# Shaping an antibody against a prophage protein

The surface that the binder covers on this prophage protein is mostly helical, with hydrophobic side chains lying among polar and charged ones. The binder is an antibody Fv. Every structure here, like every gain, loss or tie, is a computational estimate rather than a measurement.

Target sequence: MTTIGKVKIVEIEDGPFMTDGEIAKYLYKTEVLDEKGNIDKKSNAYLRAQGNIKKFADNTPDGFVIDVDGRLTHLIAFLAWSIWSKKYRGMSRAPKFIDYFTENKNTLTSIL

Starting binder: VH: EVQLVQSGAEVKKPGASVKVSCKASGYSFDDSLFHWVRQAPGQGLEWIGGILPPFDIIKYRRKFQGRVTMTADTSTSTVYMELSSLRSEDTAVYYCTREELPIGGTPRYYWGQGTLVTVSS VL: DVQVTQSPSSLSASVGDRVTITCRSSQSVKGYSGYDPFSWYLHKPGKAPQLLIYGARPNTSGVPDRFSGSGSGTDFTLTISSLQPEDFATYYCLQLYRNPHTFGQGTKVEIK

Here is the predicted structure of the unmutated complex.
Amino acid sequence: MTTIGKVKIVEIEDGPFMTDGEIAKYLYKTEVLDEKGNIDKKSNAYLRAQGNIKKFADNTPDGFVIDVDGRLTHLIAFLAWSIWSKKYRGMSRAPKFIDYFTENKNTLTSIL
Amino acid sequence: EVQLVQSGAEVKKPGASVKVSCKASGYSFDDSLFHWVRQAPGQGLEWIGGILPPFDIIKYRRKFQGRVTMTADTSTSTVYMELSSLRSEDTAVYYCTREELPIGGTPRYYWGQGTLVTVSS
Amino acid sequence: DVQVTQSPSSLSASVGDRVTITCRSSQSVKGYSGYDPFSWYLHKPGKAPQLLIYGARPNTSGVPDRFSGSGSGTDFTLTISSLQPEDFATYYCLQLYRNPHTFGQGTKVEIK
Repeated sequence: MTTIGKVKIVEIEDGPFMTDGEIAKYLYKTEVLDEKGNIDKKSNAYLRAQGNIKKFADNTPDGFVIDVDGRLTHLIAFLAWSIWSKKYRGMSRAPKFIDYFTENKNTLTSIL
Repeated sequence: EVQLVQSGAEVKKPGASVKVSCKASGYSFDDSLFHWVRQAPGQGLEWIGGILPPFDIIKYRRKFQGRVTMTADTSTSTVYMELSSLRSEDTAVYYCTREELPIGGTPRYYWGQGTLVTVSS
Repeated sequence: DVQVTQSPSSLSASVGDRVTITCRSSQSVKGYSGYDPFSWYLHKPGKAPQLLIYGARPNTSGVPDRFSGSGSGTDFTLTISSLQPEDFATYYCLQLYRNPHTFGQGTKVEIK
């Protein structure tokens, strides 16, 4: 039986996929920018964003993080995971992340 | 039980600013989306904007862009809406709302008691 | 912007009557996994609006069974199966699909 590919982009209709820099800028505004207005990849804000995105990428179901000339991450799923992981992760009876995302996707999308 | 308690009524002159507070009690502030909605006398309900405090993600209705500022203070579980350059048509009851992000298919919605803002010369 | 047109603007009915209120959205409201971001509220003077229907679902827990919702896409309906004296109020629909969130203009229900 042939192994199926490791990345599945199935039924993700309502999120922008963003680069690490785009997400960092969205979340931290000017804190990730140098004095010329460019993304400063050495800033503490950028490194904090990138670390959290990596944690998401390492722990998320297939399809929320893709590699198209670099990492692209589903913004709404990342936001949902950030809330879910702070509230539930590590608990013996935590709801599955995908169920949490599915139930709250519309609400989170509405604020974008 | 979660309650949203808003600051008291305000009377302002045209050109002034008003800042309305909304204190959330009972549950985690970190899993909620907050909205501000107003109703002018004899008019329907109008959404002003929303804020997601864990990320300070803020969106305003276009007609308020440039006059409204929403902020959140997680240490006091309080969200704020400031409206500047007030006009008589800004006279309204201003409501805050809280939209929970739970699991179980029925998000809970909570409304503050409303804050009357009167703009008159 | 997504426009929401609510009808009728007002109506008069007797206790026990079946009342139907409709909203039409200028864009199709598409939820995720069966949760359409479209809600119905009841509003009485001097009180905060009260949620009646969330997600365009048939009913909402903690709300009297006489209130039911239906519809999808662009057309949404609130039905009050047997009007009660306490149902004298103004009813609003709300789309939460896109910013800005928009309310219908309201339906004033007067009991004869």

Binder residues are marked heavy or light, and numbering runs sequentially along each chain, following no antibody scheme. Each mutant is made from the running best, initially the starting binder, and its changes carry forward only if it fares better.

## The loops around target Glu103

Q: How does the mutant with light Gly31Thr and light Tyr35His fare against the running best?

A: It is predicted to fare about equally. Light Tyr35 hydrogen-bonds to target Glu103 and has a backbone hydrogen bond with target Asn106, whereas histidine only brushes Glu103. Light Gly31 grazes Asn106, and threonine finds no steady partner. Heavy Gly105 also loses its backbone bond to Glu103, so these polar links seem to offer little net benefit.

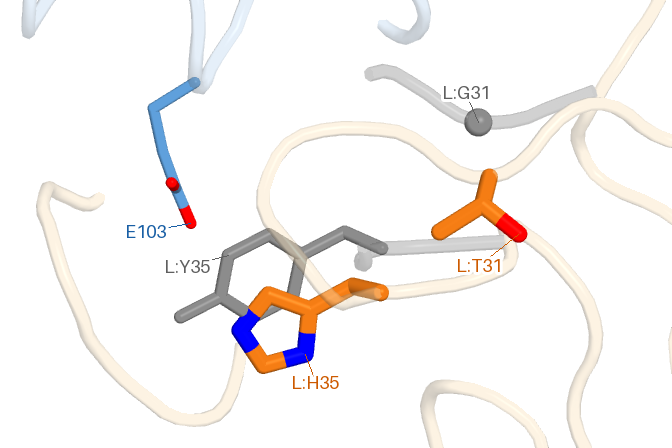
Light Tyr35His and Gly31Thr near target Glu103, with the old binder laid onto the new pose, old side chains gray, new ones orange and target residues blue. Here and below, any dashes link polar atoms that lie close in one sampled model; only those that persist from model to model count as bonds in the text.

Q: Does heavy Gly104His gain or lose affinity?

A: Neither; predicted affinity is conserved. The glycine's backbone hydrogen bond to target Glu103 gives way to a glancing touch from histidine, and light Pro37 stops resting on target Asn106. Again a bond to Glu103 looks dispensable, perhaps because water can replace it.

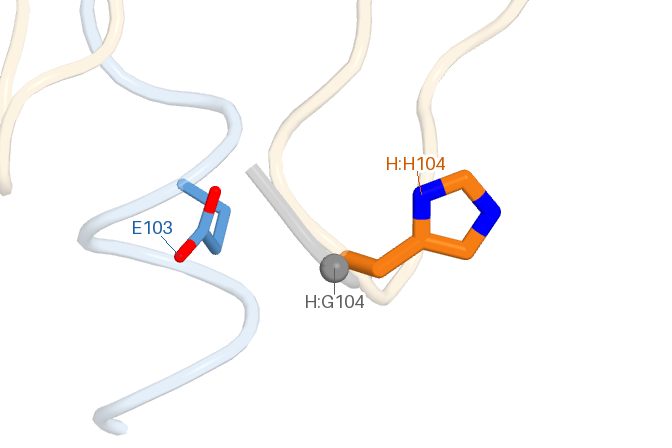
Heavy Gly104His beside target Glu103.

## The target's C-terminal stretch

Q: Is light Asn99Ala expected to increase affinity?

A: Yes, an increase is expected, and this mutant becomes the running best. In CDR-L3, asparagine hydrogen-bonds to the backbone of target Ser110, Ile111 and Leu112. Alanine instead bonds backbone to backbone with Ser110. A small side chain may let the main chains meet more comfortably. The gain comes despite contacts lost elsewhere, including heavy Ile57 with target Ile111.

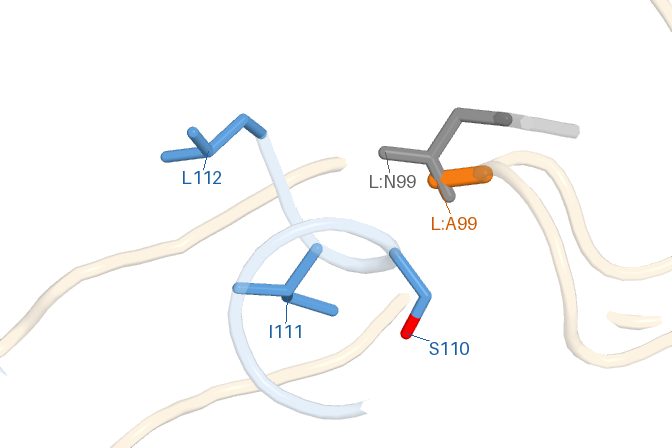
Light Asn99Ala with target Ser110, Ile111 and Leu112.

Q: How does the combination of heavy Gly50Asp and heavy Leu101Val fare?

A: It is predicted to fare far worse. Heavy Leu101 lies against target Asn104, Thr107 and Leu108 and has a backbone hydrogen bond with target Tyr100, while heavy Gly50 just reaches target Ile111. The mutant cannot be placed reliably on the target, so its contacts are unknown. Aspartate may force a charge into a tight hydrophobic space, or valine may fall short of the helix, but neither change is tested alone.

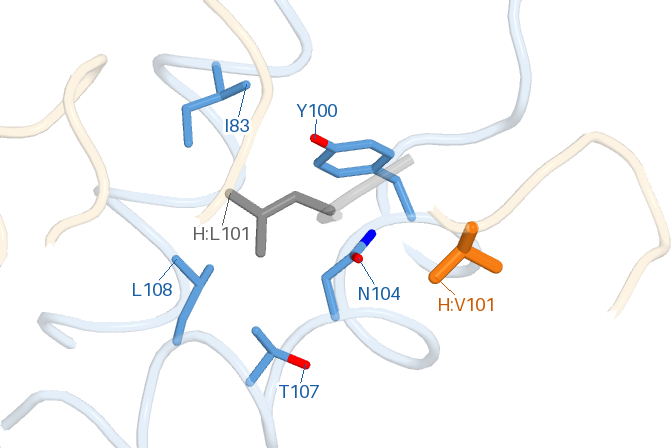
Heavy Leu101Val laid onto the earlier design's pose, with target Ile83, Tyr100, Asn104, Thr107 and Leu108.

## Between target Lys87 and Lys105

Q: Does heavy Asp31Glu gain or lose affinity?

A: Neither; computed affinity holds about level. Both acids form a salt bridge from CDR-H1 to target Lys87. The longer glutamate also leans against that lysine, to no evident advantage.

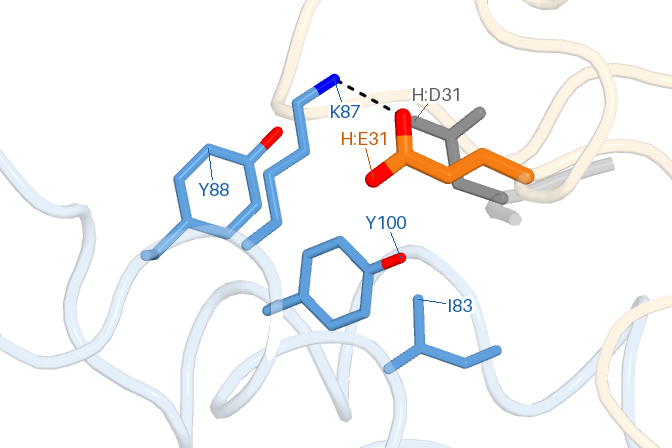
Heavy Asp31Glu with target Ile83, Lys87, Tyr88 and Tyr100.

Q: Are heavy Leu52Phe and light Tyr32Leu together expected to increase affinity?

A: No; a decrease is expected. Heavy Leu52 scarcely meets target Leu108, while phenylalanine presses against both it and target Ile83. However, heavy Ile57 loses target Leu79, and leucine at light 32 keeps target Lys105 but gives up the tyrosine's contact with target Thr102. Crowding in CDR-H2 or the missing ring in CDR-L1 could be responsible.

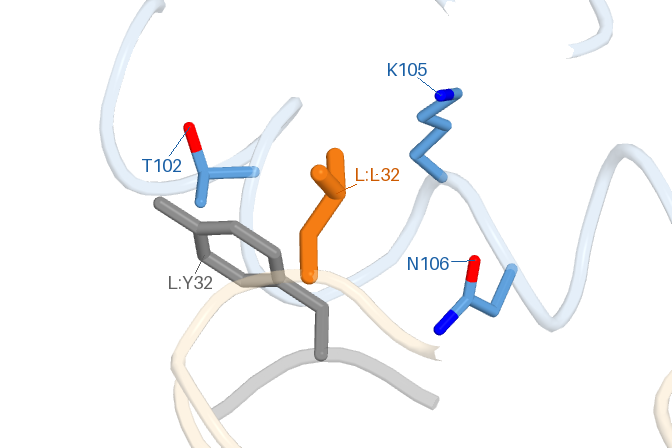
Light Tyr32Leu with target Thr102, Lys105 and Asn106.

Q: How does heavy Pro102Gly compare with the running best?

A: It is predicted to fare better, and it carries forward. In the running best, this CDR-H3 proline only skims target Tyr100 and Asn104. Glycine makes a backbone hydrogen bond to Asn104, as proline does in the starting binder. Removing the rigid ring may help the loop settle into that arrangement with less strain.

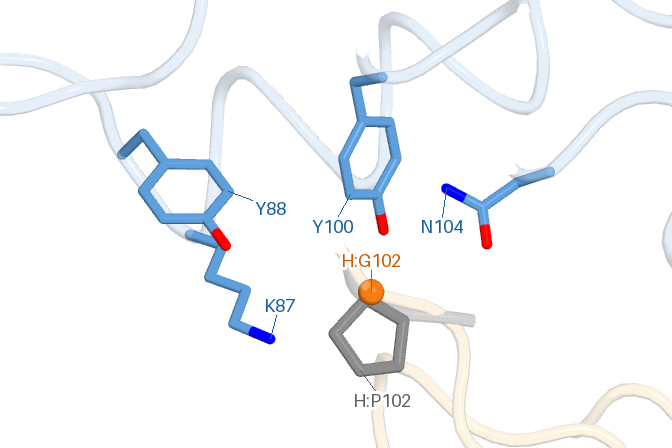
Heavy Pro102Gly with target Lys87, Tyr88, Tyr100 and Asn104.

Q: Does light Tyr32Trp gain or lose affinity?

A: Neither; modelled affinity stays much the same. Tyrosine here rests on target Thr102. Tryptophan instead meets target Ile12 and Lys105 and forms a backbone hydrogen bond with target Asn106. The larger ring seems to exchange one set of contacts for another of similar worth.

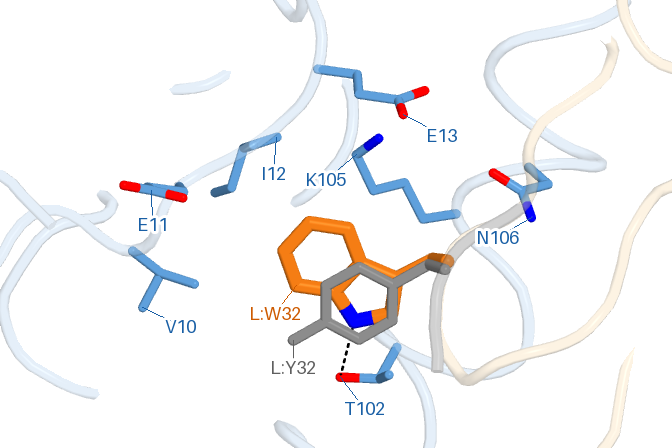
Light Tyr32Trp with target Val10 through Glu13, Thr102, Lys105 and Asn106.

## The hydrophobic surfaces and their borders

Q: Should heavy Leu33Ile with light His101Phe increase affinity?

A: Yes, an increase is expected, and both changes join the running best. Either side chain at heavy 33 touches target Thr107 and Ile111. At light 101, phenylalanine gives up histidine's hydrogen bond to target Ser110 but stays against it and reaches Ile111 too. A more hydrophobic surrounding may suit Ile111, though neither change can be credited alone. Nearby packing also shifts: heavy Leu52 gains target Leu79 and Ile83, while heavy Trp47 loses Ile111 and heavy Phe55 loses Ile83.

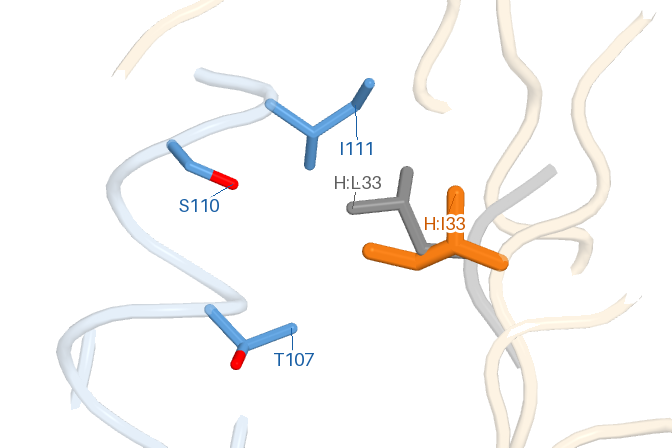
Heavy Leu33Ile with target Thr107, Ser110 and Ile111.

Q: How does the mutant with heavy Pro54Phe, heavy Ile103Pro and light Tyr97Leu fare?

A: It is predicted to fare better, and all three changes are kept. Heavy Pro54 touches only target Ile83, whereas phenylalanine spreads across target Ser82, Ile83, Lys86 and Lys87. The hydrocarbon stems of lysines can make a good bed for a ring. Proline at heavy 103 retains target Pro95 and Tyr100 and trades target Asp99 and Glu103 for Tyr88, a plausible match for its nonpolar ring. Light 97 remains at the fringe of target Ser110. The salt bridge to Lys87 passes from heavy Asp31 to heavy Asp30. Better packing may explain the gain, but each change's share is unknown.

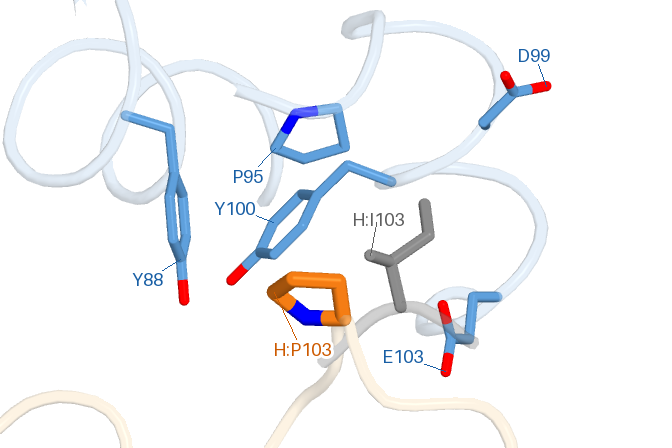
Heavy Ile103Pro with target Tyr88, Pro95, Asp99, Tyr100 and Glu103.

Q: Does combining heavy Phe55Val, light Tyr32Ser and light Ala99His gain or lose affinity?

A: It loses predicted affinity. Valine at heavy 55 keeps target Leu27 and Leu79 but misses Ser82 and Ile83. Light Tyr32 now lies across target Glu13, Asp14, Lys105, Asn106 and Thr109, and serine replaces that packing with hydrogen bonds to Lys105 and Asn106. Histidine at light 99 preserves the backbone bond to target Ser110 and adds contact with target Ile111. Lost aromatic surface is a plausible cause, although the bulkier histidine may also carry a cost.

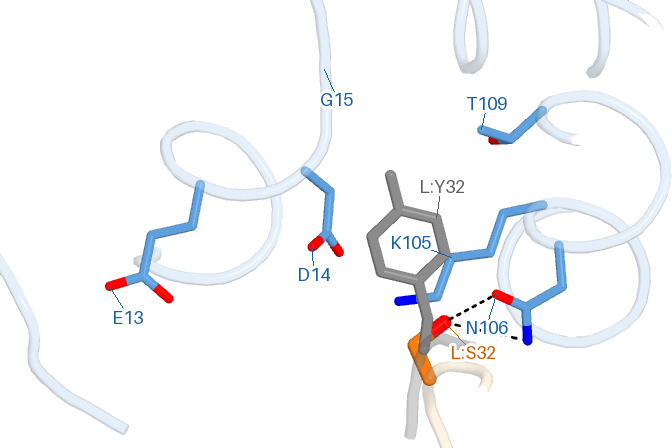
Light Tyr32Ser with target Glu13, Asp14, Gly15, Lys105, Asn106 and Thr109.

Q: Is light Leu96Tyr expected to increase affinity?

A: No; essentially no change is expected. Both side chains hardly reach target Ser110, which suggests that this CDR-L3 position does little direct work. Light Tyr32 gains a hydrogen bond to the backbone of target Asp14, without apparent benefit.

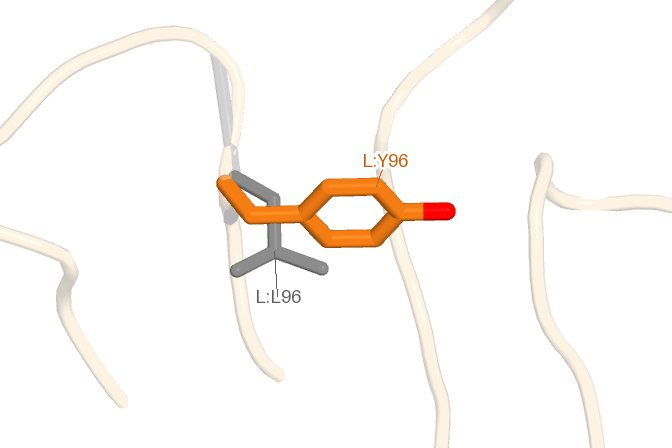
Light Leu96Tyr, with no target residue near enough to be drawn.

## Around the helix bearing target Ile83

Q: How do heavy Asp31Met, heavy Ile57Val and heavy Glu99Gln fare together?

A: They are predicted to fare worse. Methionine keeps the aspartate's contacts with target Ile83 and Lys87 and adds target Tyr88. Shortening heavy 57 exchanges target Tyr26 and Ile111 for Leu112, while heavy 99 stays against target Thr107. The cost may lie in the lost isoleucine packing or in removing negative charge opposite a lysine-bearing surface.

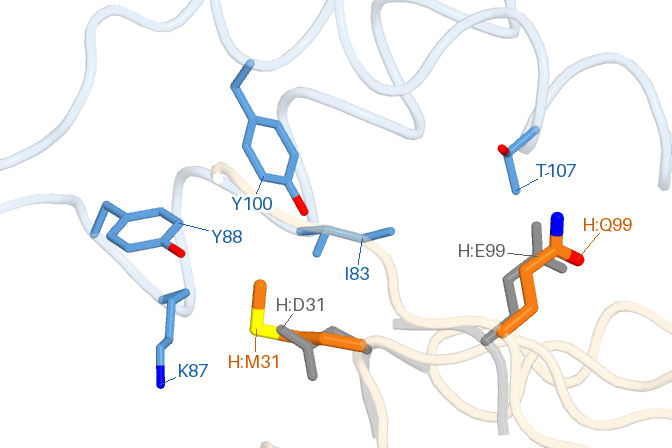
Heavy Asp31Met and Glu99Gln with target Ile83, Lys87, Tyr88, Tyr100 and Thr107.

Q: Does heavy Phe54Ile gain or lose affinity?

A: It is computed to lose affinity. Isoleucine holds only target Ile83, giving up the ring's contacts with target Ser82, Lys86 and Lys87. The salt bridge to Lys87 returns from heavy Asp30 to heavy Asp31. Because this change stands alone, it suggests that the ring's breadth matters beyond simple hydrophobicity.

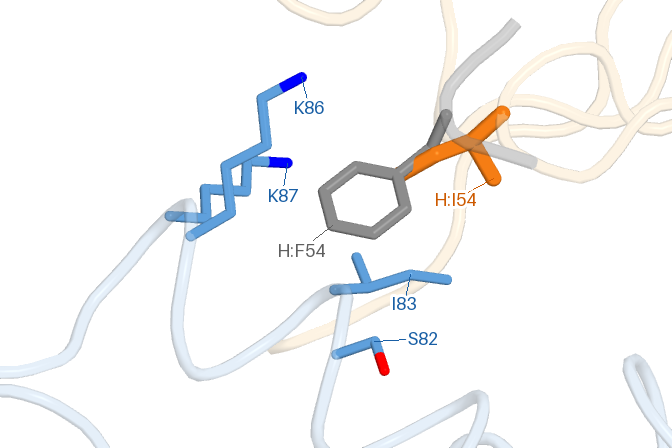
Heavy Phe54Ile with target Ser82, Ile83, Lys86 and Lys87.

## The whole interface

The overall best carries heavy Leu33Ile, Pro54Phe, Pro102Gly and Ile103Pro, with light Tyr97Leu, Asn99Ala and His101Phe. It is predicted to fare far better than the starting binder, and its interface is modelled with confidence.

Final binder: VH: EVQLVQSGAEVKKPGASVKVSCKASGYSFDDSIFHWVRQAPGQGLEWIGGILPFFDIIKYRRKFQGRVTMTADTSTSTVYMELSSLRSEDTAVYYCTREELGPGGTPRYYWGQGTLVTVSS VL: DVQVTQSPSSLSASVGDRVTITCRSSQSVKGYSGYDPFSWYLHKPGKAPQLLIYGARPNTSGVPDRFSGSGSGTDFTLTISSLQPEDFATYYCLQLLRAPFTFGQGTKVEIK

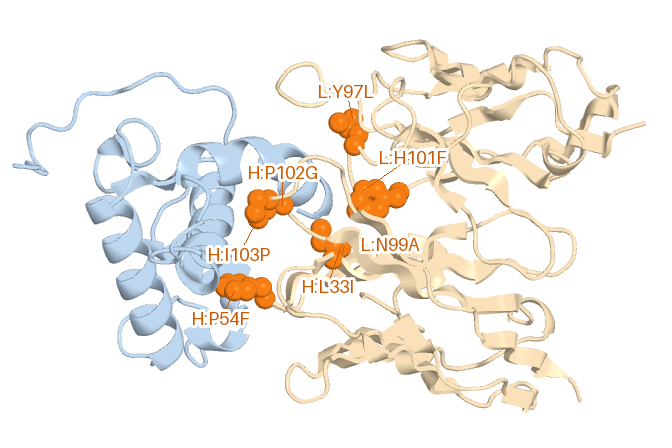
The final complex, with the target pale blue, the binder pale orange and side chains that differ from the start as orange spheres.

The predictions favor broad nonpolar cover of the target's helices. The clearest case is phenylalanine at heavy 54, over target Ile83 and the neighbouring lysines. With less direct support, they favor heavy Phe55 on target Leu27 and Leu79, heavy Ile33 and Ile57 around target Ile111, heavy Leu101 along target Asn104 to Leu108, and heavy Pro103 against target Tyr88 and Tyr100. Aromatic rings at light 32 and light 101 extend this cover.

They also favor small residues where the backbone does the bonding, namely glycine at heavy 102 and alanine at light 99, and every running best keeps a CDR-H1 acid near target Lys87. Some hydrogen bonds to target Glu103 appear expendable, and extra bulk at light 32 or light 96 brings no predicted gain.

The predictions argue against swapping the heavy 54 ring for a smaller branched side chain. On the evidence of combined changes only, they also discourage trimming heavy 55, heavy 57 or light 32 and, above all, pairing an acid at heavy 50 with a shorter side chain at heavy 101.